Designing a minibinder for ribosomal protein uS5

The target was uS5, a protein of the small ribosomal subunit, from the Patescibacteria group. Its site combined hydrophobic patches on a set of strands and a neighboring helix with charged residues and nearby loops.

Target sequence: MRKAKNYKNIKDTFETVILDISRVSRVTAGGKRLSFRVTLIVGDKSNFRVGLGIGKGKDVAQAIEKATADAQKHFITIPVKNGTIPFEVAAKEGAAQVIIKPAKEGKGVVAGGVVRSILRLGGVTNVTAKIIGRTTNSISNSRATLKALEQLAQAKPK

Starting binder, 86 residues: DEEAEKYAKKFIEAFKEKLKGKELSEEEQIEIFLELYEEFKDEIDEKLGEDVLFNLSIIFLKKLDQEGAQVFIRAMIELAKEKKNQ

A model of the two together, with the target as the first chain:
Amino acid sequence: MRKAKNYKNIKDTFETVILDISRVSRVTAGGKRLSFRVTLIVGDKSNFRVGLGIGKGKDVAQAIEKATADAQKHFITIPVKNGTIPFEVAAKEGAAQVIIKPAKEGKGVVAGGVVRSILRLGGVTNVTAKIIGRTTNSISNSRATLKALEQLAQAKPK
Amino acid sequence: DEEAEKYAKKFIEAFKEKLKGKELSEEEQIEIFLELYEEFKDEIDEKLGEDVLFNLSIIFLKKLDQEGAQVFIRAMIELAKEKKNQ
């Protein structure tokens, strides 16, 4: 198992979660034309950054590559201190509504669905959060989560 | 399509078999994925191959496992880079 190569920086740089992949086919004079849209979250856990990206491409690989690059351009930085956030925040995005609260060391990430994924990808280790809106749409809930976290980015760590 | 879904499942089984009993880095898994995909692609037409990739993405989206999903995503990025270098 042990090898001479060192891969340390790859595992510690970015992690990604796909939220949605859509395929659209169109009938043209030349036949069916496929295009793909990927929506995903990229996290830079070591630097407490997380972003949402959308990419379109003629194939799955291109769409994913573009979406990943898009997410990195829109990274926000979470002011994590002692594994948690400095104060309670909430945000709304359409029907999506999320509340995020600080938690004591040892509590872990107590959150459901995509909110848990975003917080973990952003390097938060002790936090509670709840989806209080009526929608189950992962993209809308992700946007609400990021919107709430942006409120923290405007503030000093405690 | 049912045919593309069947091939995607076969691909995943073959991929997991190549990883079985081994301690492999993420980079090593990506290389295995891409090598297996190249063999797989030579056996089917280009249109079916893209449908298989789409089905793979759906399977990983529904949570096969987190490590598998990361390998898939990074393999797709490498495929996209190769096309740009033509």

At the start, the binder's third helix rested mainly on the target's strands, while its fourth spanned the strands and the target helix. Each candidate was built on the best design so far, called the current lead. All structures and binding effects here were computed, not measured.

1. The first candidate changed glutamate 26 to valine, glutamate 50 to methionine, phenylalanine 72 to arginine and arginine 74 to tryptophan. Predicted affinity decreased sharply, and no reliable pose emerged. Binder Phe72 had packed on target Ile64, a poor partner for a charged arginine, and Glu50 had hydrogen-bonded to the backbone of target Val60, which methionine's side chain cannot reproduce. Either change could have contributed.

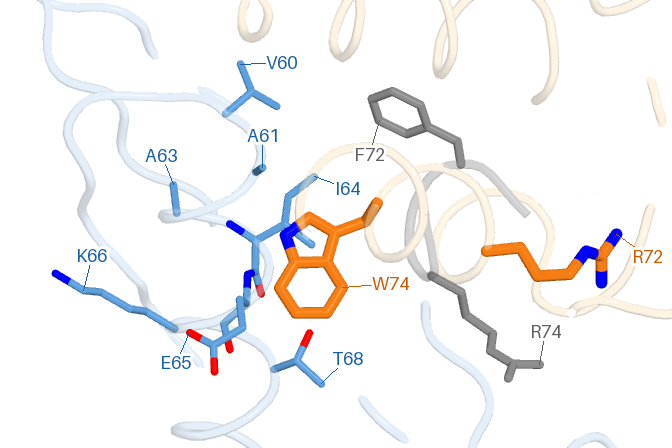
Arginine 74 to tryptophan and phenylalanine 72 to arginine, overlaid on the earlier pose, with old side chains gray, new ones orange and target residues, including Ile64 and Glu65, blue. These views use one predicted model apiece and draw its polar contacts as dashes; the text goes by what most predictions agree on, which may be fewer bonds.

2. Serine 57 to asparagine left predicted affinity about the same. In the binder's third helix, serine had touched target Ile21, whereas asparagine touched Val60. Binder Leu61 picked up Ile21, while Glu50 drew away from target Phe36 and Asp59. The changes apparently balanced, and the starting design remained the lead.

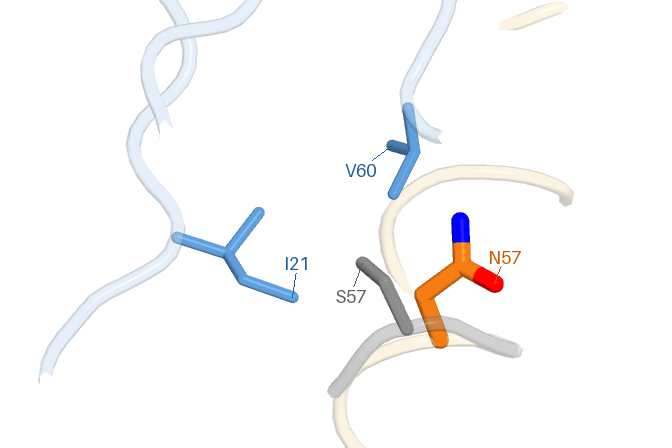
Serine 57 to asparagine, with target Ile21 and Val60.

3. Arginine 74 to phenylalanine, methionine 76 to isoleucine and isoleucine 77 to tyrosine came together in the fourth helix. Predicted affinity was much lower, with no dependable binding arrangement. Binder Met76 had lain against target Ala61 and Ile64, and Ile77 against Glu65 and Thr68. A branched side chain and a large ring may have fitted this helix-to-helix contact poorly.

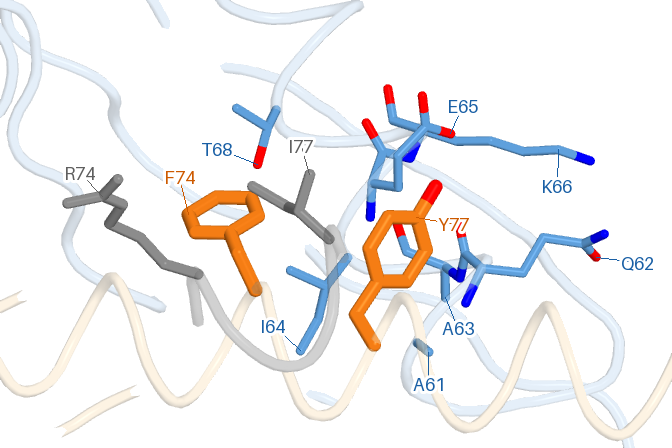
Arginine 74 to phenylalanine and isoleucine 77 to tyrosine, overlaid on the earlier pose near target Ile64, Glu65 and Thr68.

4. With glutamate 31 to lysine, predicted affinity increased, giving a new lead. This position in the binder's second helix had made no lasting contact, and lysine only grazed target Ile10. So faint a contact hardly explained the gain, although the charge reversal may have suited the binder's acidic second helix.

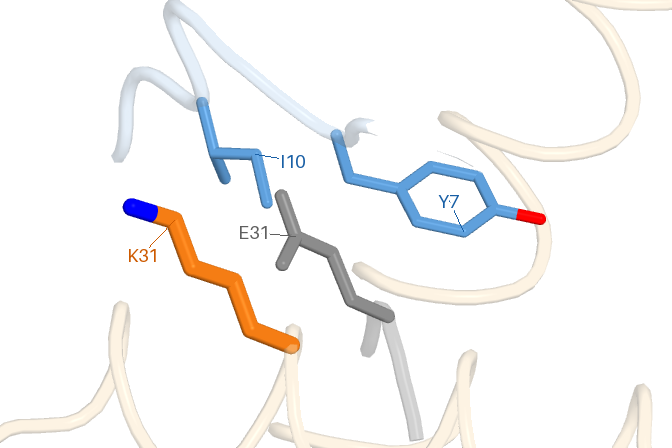
Glutamate 31 to lysine, with target Tyr7 and Ile10.

5. This candidate combined glutamate 39 to arginine, lysine 63 to arginine, isoleucine 77 to glutamate and alanine 80 to glycine. Predicted affinity decreased steeply. The pose shifted, and binder position 39 lost its salt bridge to target Arg2. Glu77 barely reached target Thr68, and Gly80 only brushed Glu65. Thinner packing and an acid placed near Glu65 were both plausible causes.

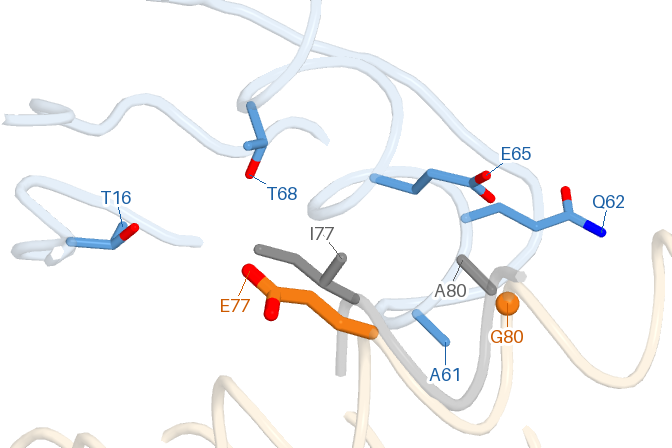
Isoleucine 77 to glutamate and alanine 80 to glycine, with target Ala61, Glu65 and Thr68.

6. Changing leucine 34 to glutamine made predicted affinity far lower. The binder's leucine had packed on Tyr7 in the target's N-terminal loop, but polar glutamine found no stable partner. Binder Ile30 and Glu78 also lost target Ile10, suggesting that this one hydrophobic residue helped hold a whole stretch of loop.

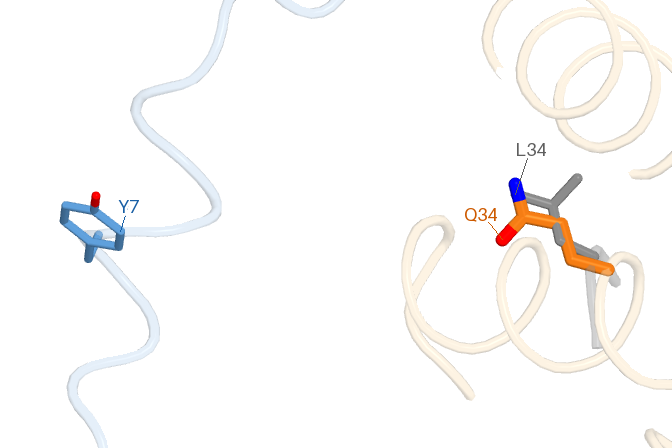
Leucine 34 to glutamine, with target Tyr7.

7. Isoleucine 30 to valine was paired with glutamate 78 to tyrosine. Predicted affinity was higher, and both joined the lead. Binder Val30 kept the contact with target Ile10. In the fourth helix, Glu78 had touched only Ile10, but tyrosine also reached Tyr7, as did binder Lys31. An aromatic ring plausibly suited these two side chains better than an acid, though neither mutation was tested alone.

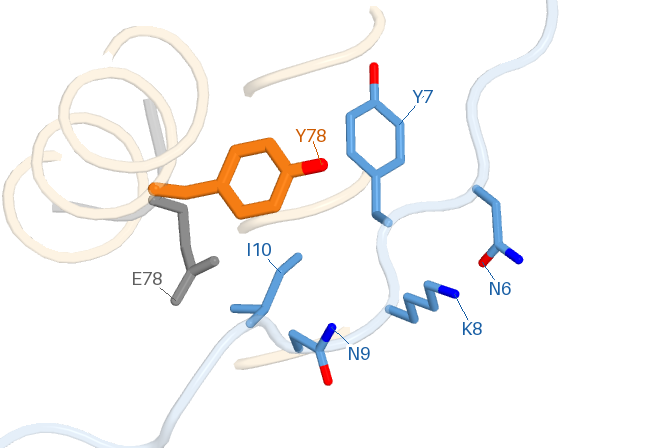
Glutamate 78 to tyrosine, beside the target loop from Asn6 to Ile10.

8. Predicted affinity decreased when methionine 76 was changed to leucine. The new side chain kept target Ala61 and Ile64 and added Val60, and binder Arg74 gained a salt bridge to target Asp12. The contacts therefore did not explain the loss. Perhaps flexible, unbranched methionine fitted the target helix with less strain.

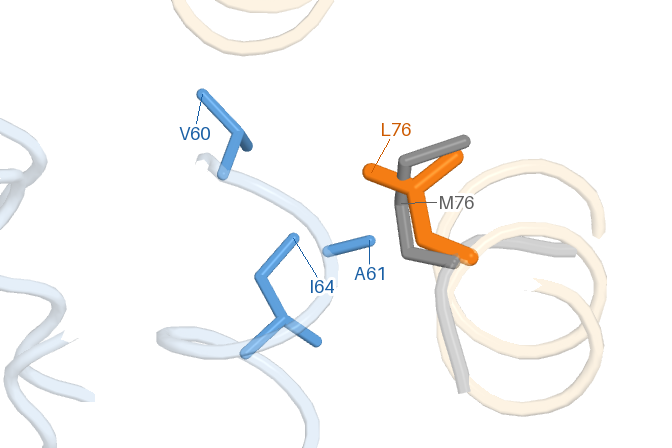
Methionine 76 to leucine, with target Val60, Ala61 and Ile64.

9. Alanine 80 to isoleucine brought a large decrease in predicted affinity. No trustworthy pose was found. The binder's alanine had sat against target Ala61 and Glu65, where the two helices probably came too close to admit a bulky, branched side chain.

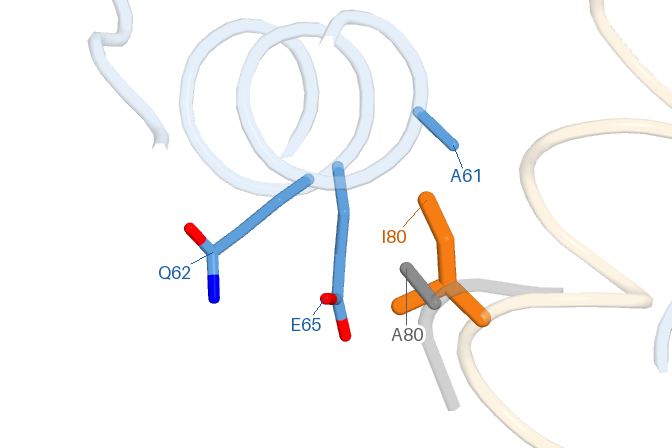
Alanine 80 to isoleucine, with target Ala61, Gln62 and Glu65.

10. Alanine 14 to lysine, glutamate 35 to aspartate and leucine 56 to isoleucine were tried together. Predicted affinity increased, and this became the current lead. Binder Glu35 had simply packed on target Tyr7. The shorter aspartate added hydrogen bonds to Tyr7 and the backbone of Lys5, and touched Ala4. It may have pinned the loop, although Lys14 and Ile56, both out of steady contact, could have helped indirectly.

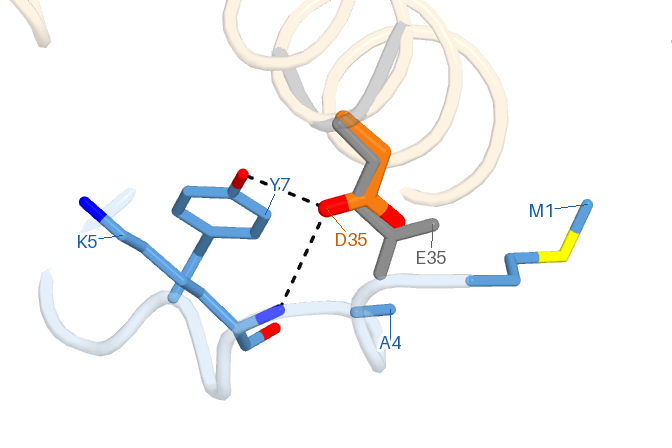
Glutamate 35 to aspartate, with target Ala4, Lys5 and Tyr7.

11. After leucine 19 to threonine, lysine 31 to arginine and serine 57 to alanine, predicted affinity was essentially unchanged. Binder Arg31 packed on target Tyr7 and Ile10 as lysine had, adding a hydrogen bond to Tyr7's backbone. Ala57 kept target Ile21, and position 19 stayed off the interface. The similar contacts fitted the similar outcome, and the lead was retained.

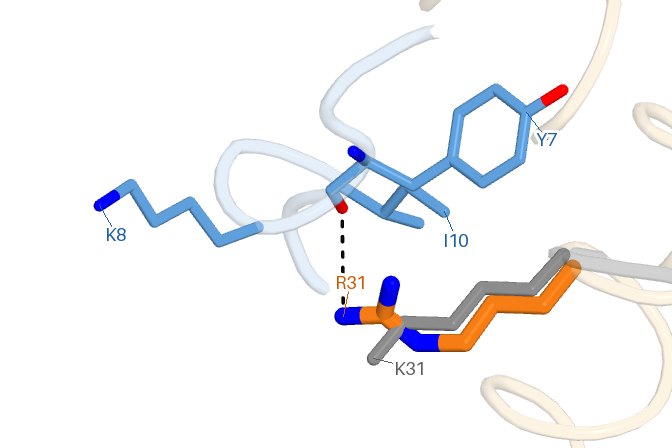
Lysine 31 to arginine, with target Tyr7, Lys8 and Ile10.

12. The next mutations were valine 30 to histidine, aspartate 35 to leucine, aspartate 51 to tyrosine and phenylalanine 54 to methionine. Predicted affinity was far lower. Binder Leu35 lost aspartate's hold on the loop, and Tyr51 traded a salt bridge with target Arg23 for packing on Arg23 and Leu34. His30 and Met54 kept their predecessors' partners, so the missing polar bonds were the most visible suspects.

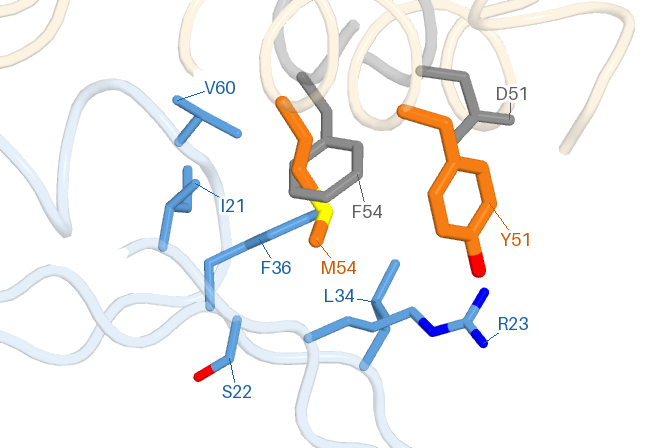
Phenylalanine 54 to methionine and aspartate 51 to tyrosine, with target Ile21, Arg23, Leu34 and Phe36.

13. With glutamate 27 to tryptophan, aspartate 42 to tryptophan and aspartate 51 to glutamine, predicted affinity decreased. Binder Trp27 packed on target Tyr7 and Ile10, but Lys31 and Asp35 lost some of their own loop contacts. Trp42 gave up a salt bridge to target Arg2, and Gln51 held Arg23 without the charge pairing. The added packing apparently could not repay these losses.

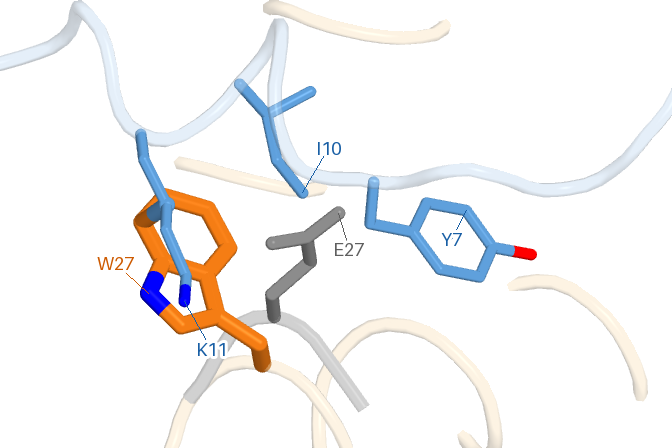
Glutamate 27 to tryptophan, with target Tyr7, Ile10 and Lys11.

14. Glutamate 38 to phenylalanine plus arginine 74 to tryptophan gave lower predicted affinity. Binder Glu38 had formed salt bridges with target Arg2 and Lys5, whereas phenylalanine only skimmed Arg2 and Tyr7. Trp74 replaced arginine's hydrogen bond to the target Lys11 backbone with bonds to Thr13 and the Phe14 backbone. Removing an acid beside the target's basic N-terminus seemed the likelier cost.

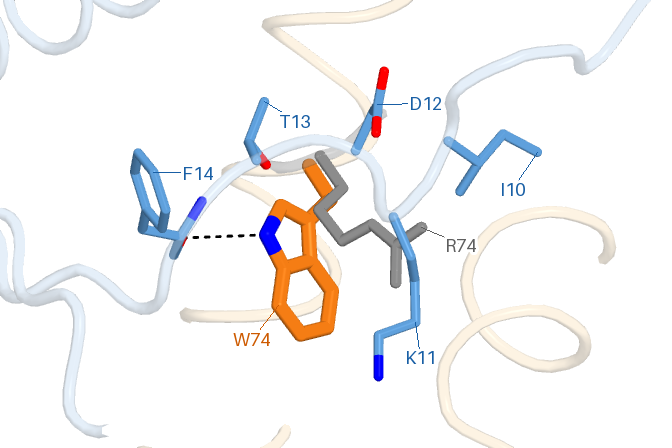
Arginine 74 to tryptophan, beside the target loop from Ile10 to Phe14.

15. This candidate changed glutamate 38 to isoleucine, leucine 61 to isoleucine and isoleucine 77 to arginine. Predicted affinity decreased greatly. Binder Arg77 formed salt bridges with target Asp12 and Glu65, but position 38 again lost its own. Ile61 reached target Ile21, while binder Ser57 and Ile58 let go of it. Exposed new charge pairs may have been worth less than the interactions they replaced.

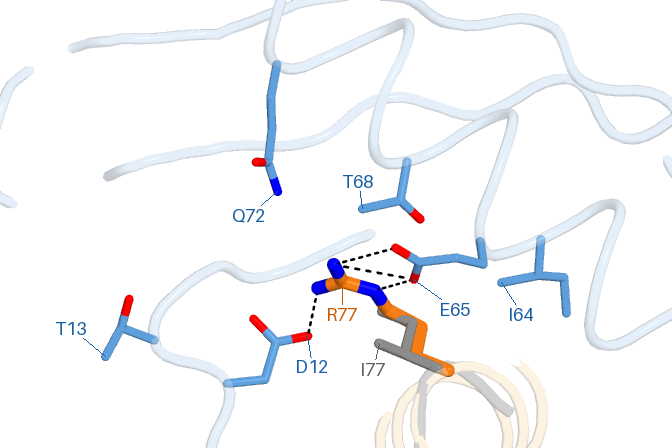
Isoleucine 77 to arginine, with target Asp12, Glu65 and Thr68.

16. Aspartate 45 to glycine, glycine 49 to aspartate, valine 52 to methionine and leucine 53 to glycine altered the third helix and the loop before it. Predicted affinity was higher, and all four were carried forward. None of the new residues steadily touched the target, and position 53 lost target Val60. However, binder Phe54 gained Val60, Asn55 hydrogen-bonded to target Arg23, and Glu50 gained Phe36 while easing its like-charge approach to Asp59. The helix may have settled into a better seat.

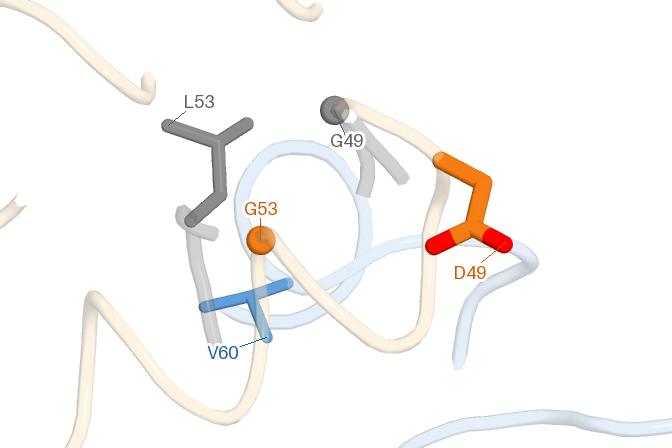
Leucine 53 to glycine and glycine 49 to aspartate, with target Val60.

17. Phenylalanine 54 to valine lowered predicted affinity. The binder's ring had spanned target Ile21, Ser22, Arg23, Phe36 and Val60, but valine reached only the last two. It was probably too small to cover this patch.

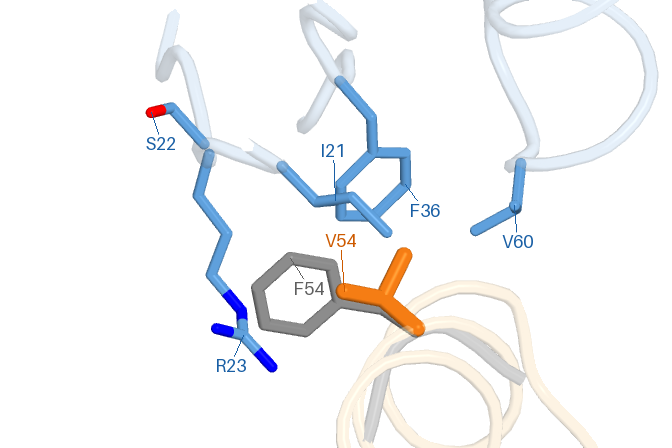
Phenylalanine 54 to valine, with target Ile21, Ser22, Arg23, Phe36 and Val60.

The best design was candidate 16, which carried the mutations from candidates 4, 7, 10 and 16. Its modelled interface was confident, and its predicted affinity was far higher than at the start.

Final binder: DEEAEKYAKKFIEKFKEKLKGKELSEEEQVKIFLDLYEEFKDEIGEKLDEDMGFNISIIFLKKLDQEGAQVFIRAMIYLAKEKKNQ

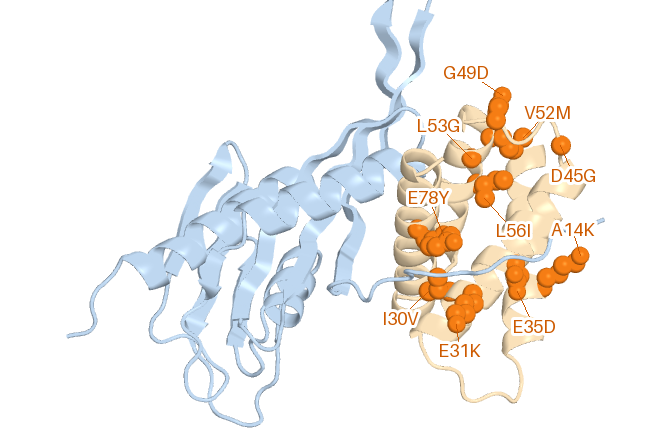
The final complex, with the target pale blue, the binder pale orange and side chains that differ from the start as orange spheres.

Against the target's strands, the predictions favored a broad hydrophobic side chain at binder position 54, with Leu61 and Ile73 covering target Ile18. Against the target helix, they favored flexible methionine at 76 and small alanine at 80, flanked by hydrophobic Phe72 and Ile77. Around target Tyr7 and Ile10, they favored leucine at 34 and lysine at 31, with tyrosine at 78 and aspartate at 35 supported only as parts of combinations. The better designs also kept acids at binder positions 38 and 51, facing target Lys5 and Arg23.

The predictions argued against bulk at 80, a polar residue at 34, leucine at 76 and a small side chain at 54. Combinations that put a charge at 77 or removed the acids at 35, 38 or 51 also had lower predicted affinity, even when they made new contacts.